# Mutations in a minibinder against GroES

The target is the co-chaperonin GroES from Streptococcaceae.

Target sequence: MLKPLADRVVLRIKEEEEKSLGGIVLASAAQEKPQVAEVVAVGPGKTTPHGTVIAPTVQVGDAVLFEKFAGTNVKFEGEDFLIIKESDILAIV

Starting binder sequence: MSEAERRARRRELERLASNLRISLPLVRRKIARHPGDEHYRMIFRFLQELLAMTEAAIAELNS

Computed backbone of the complex, before any changes:
């Protein structure tokens, strides 16, 4: 599995947003609504100048909303992933 | 719906509501840091609507 560094998180994009949102269908859909992804790996966190590690808020298995077009696409073992900074994650769902 | 299915559905919805309640203040902070960017306000509204519908669904299961 990919091992992200520092405050990076590895995501797998989910194709069926309804399932990730508890099966709830929103009537108001914007052209630029955020995408849903599953967290598949989490970095150790950001290290402060004093050496303290700030753990990420997200954990493996979380469904998250993230900014469209954020991050870097990576193919690993034949599967596509997205590597993103934790700060580019908008919400846990 | 079976009782087991109702309990599983309730747990799923309660988890979603809890996560949304944690996430909304974080998005509000992004709005404050980007005052001219309507994008974050649209995301905030999306999450508010999702939370409201989730809470309504939980209430329906409790009735």

The structures and binding outcomes described here are all computed, with no experimental measurements behind them.

## Design 1: p.Lys30Tyr

Binder Lys30, on helix 1, only grazes the target's Ser87 and Leu90. With tyrosine in its place, predicted binding is weaker than for the starting design, which remains the current lead. The variant has no reliable bound pose, so we can only infer that this site prefers a flexible, positive side chain to a rigid ring.

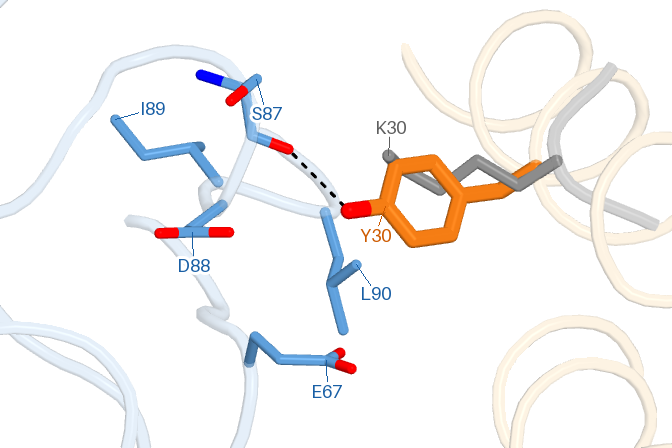
Binder p.Lys30Tyr, with the old side chain gray, the new one orange, and target Glu67, Ser87 and Leu90 in blue. Throughout, dashed lines are the polar contacts of just the one model drawn; the discussion ignores those that don't recur across predictions.

## Design 2: p.Leu13Gln

This mutation puts an amide at Leu13, a helix 1 residue in light contact with target Gly22 and Ile24. The resulting binder is likely looser than the current lead. Its placement on the target is uncertain, but a polar group is plausibly a poor neighbour for the hydrocarbon side chain of Ile24.

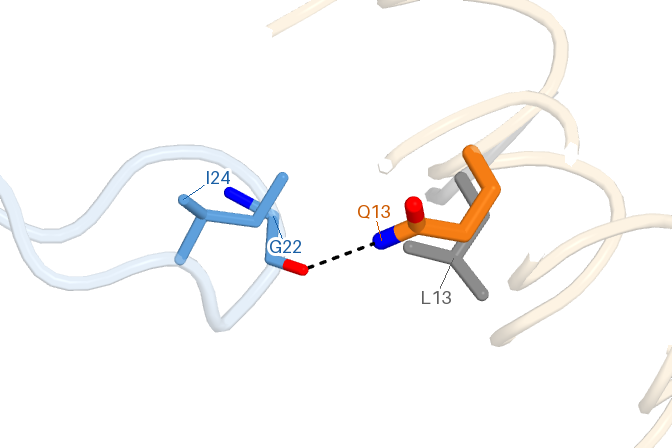
Binder p.Leu13Gln beside target Gly22 and Ile24.

## Design 3: p.Ile43Lys

Ile43, on binder helix 2, rests against target Pro34 and Leu90. If tested, the lysine variant should come out behind the current lead. No convincing complex emerges. The likely difficulty is that lysine must shed water to sit between two nonpolar residues, neither of which can compensate its charge.

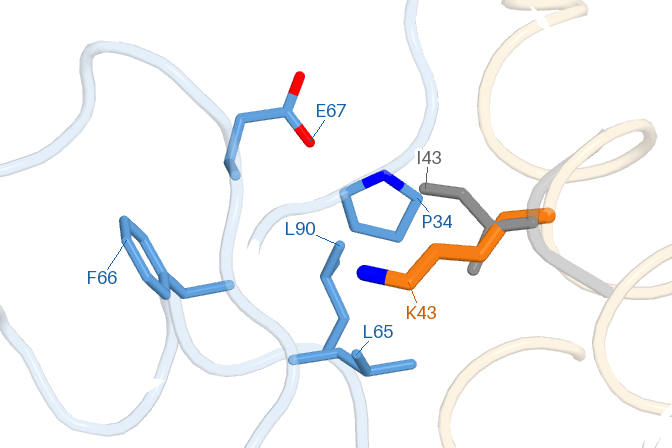
Binder p.Ile43Lys laid onto the earlier design's pose, with target Pro34, Leu65 and Leu90.

## Design 4: p.Glu12Asp

Here helix 1 residue Glu12, which just brushes target Gly22, is shortened by one methylene. The predicted effect is to leave binding as it was, and the mutation is not kept. Aspartate makes no persistent target contact, suggesting that the light touch matters little here, at least while the negative charge remains.

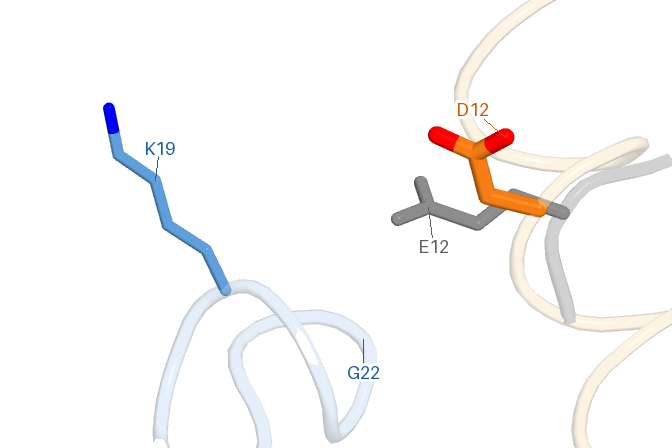
Binder p.Glu12Asp with target Lys19 and Gly22.

## Design 5: p.Met53Ala

Met53, on binder helix 2, lies against Ile24 and Leu26 in a target loop. The alanine variant has higher predicted affinity than the current lead and takes its place.

Ala53 hardly reaches either residue. Meanwhile, binder Leu13 gains packing against target Ile24 and binder Thr54 loses it. Removing the long side chain may let the loop settle more comfortably toward helix 1, a reminder that a residue in contact is not necessarily helping.

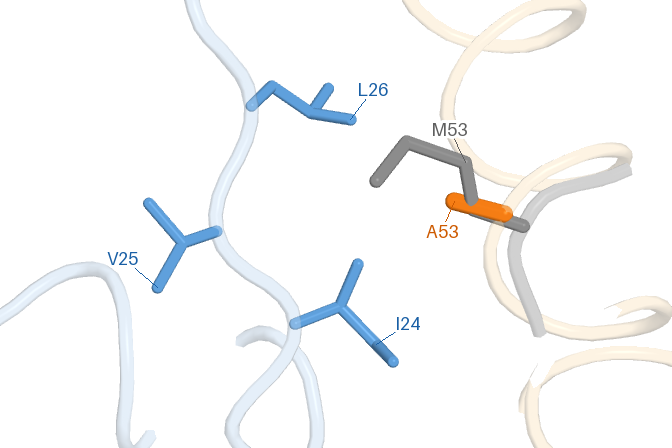
Binder p.Met53Ala with target Ile24, Val25 and Leu26.

## Design 6: p.Phe46Ile

The ring of Phe46, on binder helix 2, sits among target Leu26, Pro34 and Leu65. With isoleucine there, modelled binding is weaker than for the current lead. The new contacts cannot be assigned with confidence. Isoleucine is still hydrophobic, but its shorter, branched shape probably cannot span all three partners.

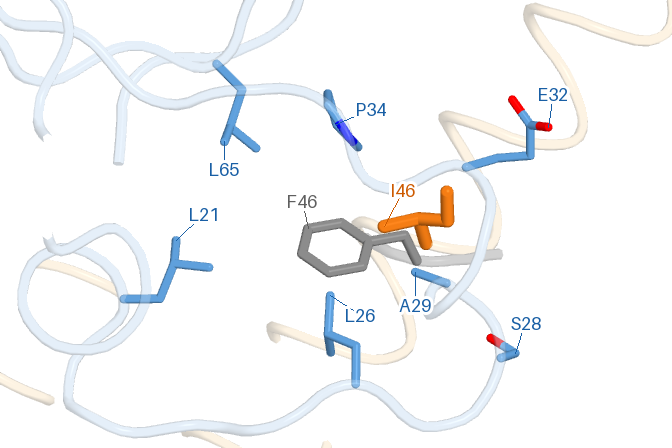
Binder p.Phe46Ile among target Leu21, Leu26, Pro34 and Leu65.

## Design 7: p.Thr54Ile

Thr54 on helix 2, now only skimming target Ile24, becomes isoleucine. This binder is expected to hold more loosely than the current lead. There is no dependable pose to explain why, though extra bulk may crowd the target loop.

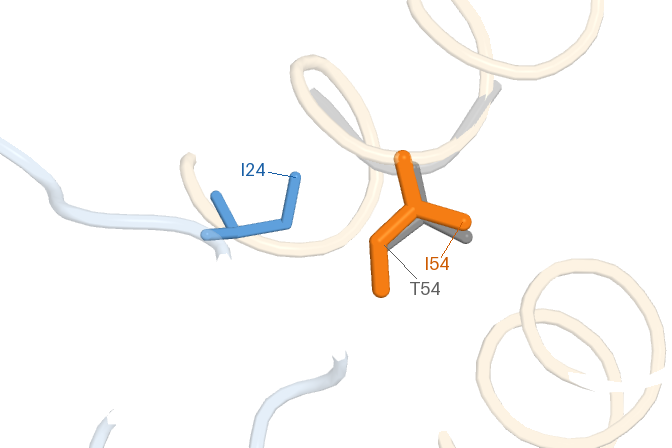
Binder p.Thr54Ile beside target Ile24.

## Design 8: p.Ser23Gly

Ser23, on binder helix 1, packs against target Ala91 and hydrogen-bonds to the backbone of target Ile92. If tested, the glycine variant should come out far ahead of the current lead, so the mutation is carried forward with p.Met53Ala.

Gly23 retains only a faint contact with Ala91. Elsewhere, binder Met42 picks up target Pro34 and binder Phe46 picks up target Leu21. The binder also loses the Arg15 salt bridge to target Asp62, Ile43 packing with target Pro34, and Leu47 packing with target Ala91. These exchanges do not obviously explain so large a gain. Although glycine usually destabilizes a helix, here it may let helix 1 sit closer to the target strand.

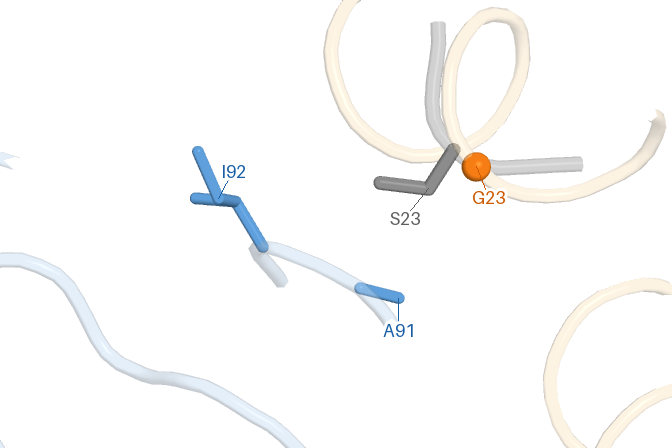
Binder p.Ser23Gly facing target Ala91 and Ile92.

## Design 9: p.Tyr40Asn

Tyr40, on binder helix 2, hydrogen-bonds to target Glu67 and leans on both that residue and target Leu90. What asparagine does here is sharply reduce predicted binding relative to the current lead. The complex is no longer well defined. Asparagine can form hydrogen bonds too, but presumably lacks both the reach and the packing surface of tyrosine.

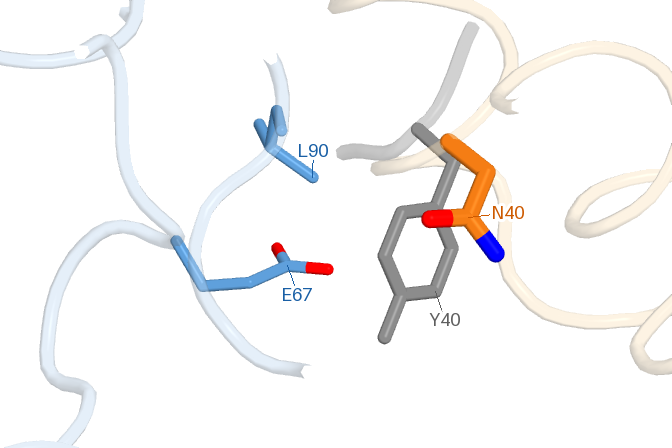
Binder p.Tyr40Asn with target Glu67 and Leu90.

## Design 10: p.Glu12Gln

Binder Glu12, which now rests against target Gly22, is exchanged for its neutral amide. Computed affinity is lower than for the current lead. Gln12 keeps the same packing, so the contacts do not account for the drop. Since aspartate is tolerated, albeit in an earlier background, the negative charge may be what matters.

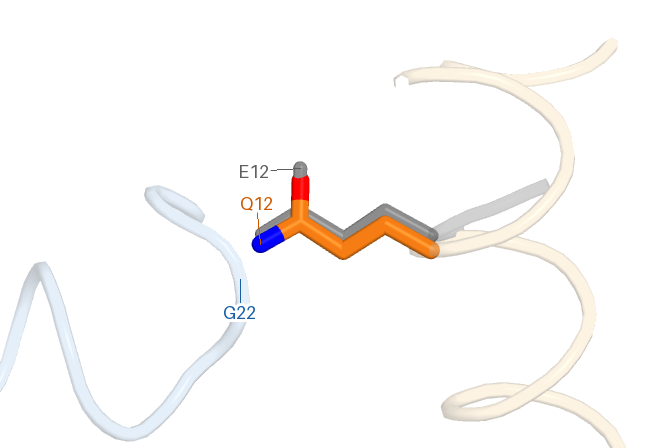
Binder p.Glu12Gln beside target Gly22.

## Design 11: p.Leu20Arg

Leu20, on binder helix 1, makes only glancing contact with target Ile92 and Val93. With arginine in place, predicted binding is about the same as for the current lead, which stays unchanged.

Arg20 hydrogen-bonds to the backbone of target Leu21 and packs against target Val93. Binder Ile43, Phe46 and Leu50 gain packing with target Pro34, Val36 and Val93, respectively, while binder Leu16 loses Val93. The cost of partly burying a charge may cancel these gains.

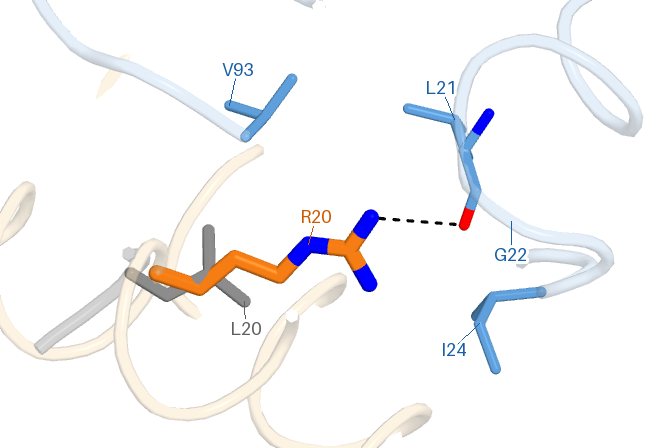
Binder p.Leu20Arg with target Leu21, Gly22, Ile24 and Val93.

## Design 12: p.Lys30Leu

In the current lead, binder Lys30 forms a salt bridge with target Glu67 and lies against target Leu90. With leucine instead, the binder is likely far looser. No trustworthy pose is available, but both leucine and tyrosine remove the positive charge and both fare worse, which points to the charge as important.

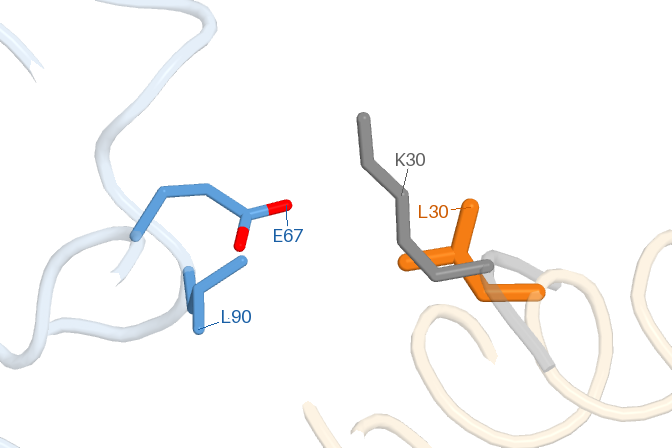
Binder p.Lys30Leu near target Glu67 and Leu90.

## Design 13: p.Leu20Val

Binder Leu20, with its marginal contacts to target Ile92 and Val93, is this time shortened to valine. In a binding test, the variant should finish ahead of the current lead, and it is carried forward.

Val20 touches the same pair just as lightly. The gains lie elsewhere: binder Leu16 meets target Leu21, while binder His39 hydrogen-bonds to the backbone of target Phe66 and packs against target Glu67. The smaller side chain may allow both helices to seat better.

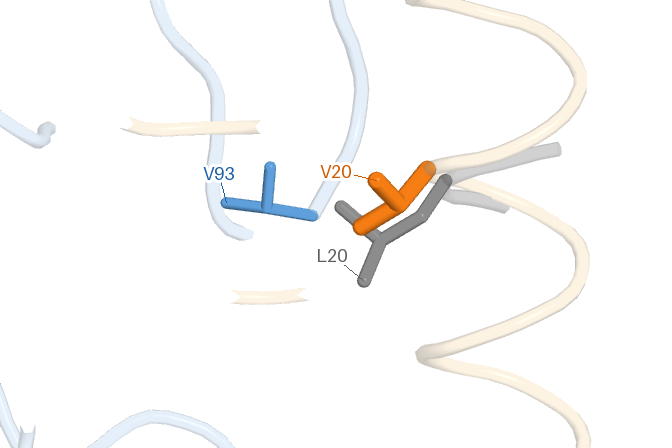
Binder p.Leu20Val beside target Val93.

## Design 14: p.Leu13Tyr

Binder Leu13, now packed against target Ile24, becomes tyrosine. This essentially leaves predicted binding as it was, and the current lead stands. Tyr13 keeps the Ile24 contact, though binder Arg9 loses its hydrogen bond to the backbone of target Gly22. Taken with the glutamine result, this suggests that nonpolar surface matters more here than exact shape.

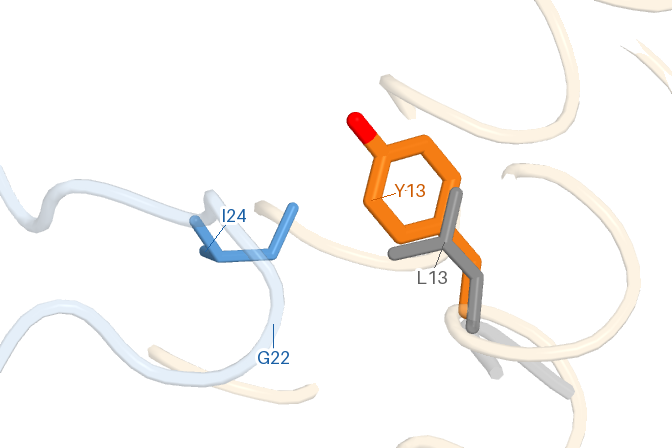
Binder p.Leu13Tyr with target Gly22 and Ile24.

## Design 15: p.Phe46Tyr

This mutation adds a hydroxyl to binder Phe46, which contacts target Leu21, Leu26, Pro34 and Leu65. Predicted affinity is similar to that of the current lead, so phenylalanine stays.

Tyr46 holds all of those partners except Leu21. Binder Asn19 gains packing with target Val93, while binder Arg45 and Leu50 lose target Gln31 and Leu21, respectively. The contrast with isoleucine suggests that the aromatic ring is the useful feature.

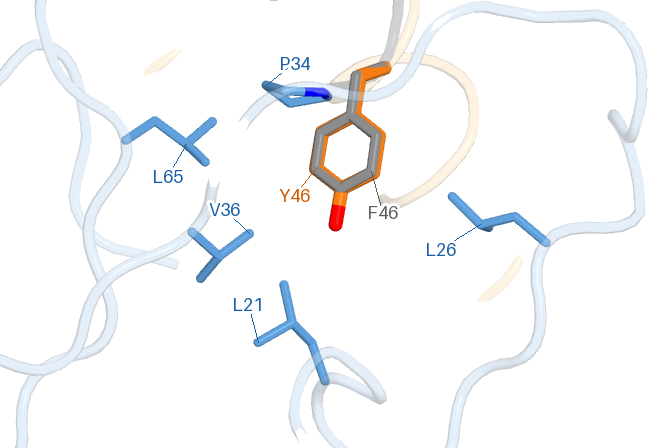
Binder p.Phe46Tyr among target Leu21, Leu26, Pro34 and Leu65.

## Design 16: p.Leu16Thr

Leu16, on binder helix 1, bridges target Leu21 and Val93. With threonine in place, modelled binding is about level with the current lead, and the mutation is not retained. Thr16 packs against Val93 alone, so the Leu21 contact from this position appears dispensable.

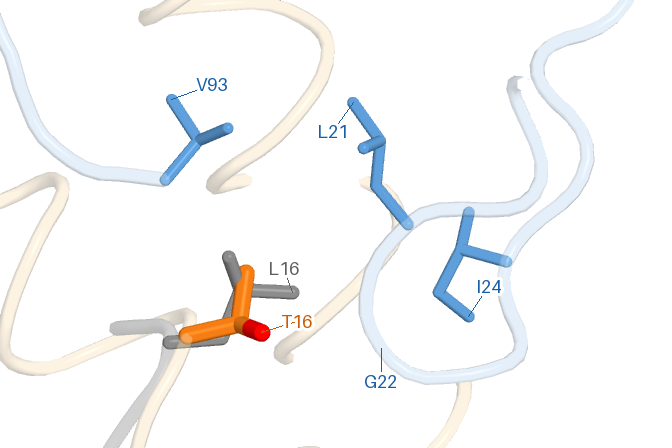
Binder p.Leu16Thr with target Leu21, Gly22, Ile24 and Val93.

## The final design and what GroES wants

The best design overall combines p.Leu20Val, p.Ser23Gly and p.Met53Ala. It is predicted to bind far better than the start, with a confidently modelled interface.

Final binder sequence: MSEAERRARRRELERLASNVRIGLPLVRRKIARHPGDEHYRMIFRFLQELLAATEAAIAELNS

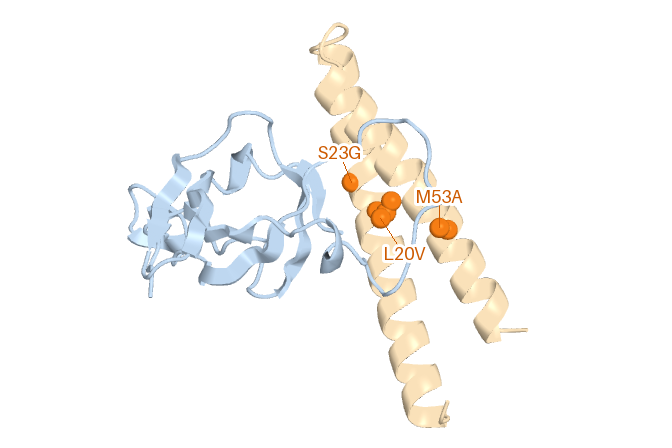
The final complex, with the target pale blue, the binder pale orange, and side chains that differ from the start as orange spheres.

The predictions favor a binder with a hydrophobic centre on helix 2: an aromatic ring at position 46 against target Leu21, Leu26, Pro34 and Leu65, supported by nonpolar Ile43. Beside it, they strongly favor binder Lys30 and Tyr40, each pairing a polar interaction with target Glu67 with packing against target Leu90. On helix 1, an acidic residue at 12 and leucine or tyrosine at 13 are preferred, while 16 tolerates threonine.

Small side chains do best at binder positions 20, 23 and 53, where valine, glycine and alanine probably leave room for a closer fit. The predictions argue against putting lysine at 43, enlarging Thr54 to isoleucine, removing the ring at 40 or 46, or giving up the positive charge at 30.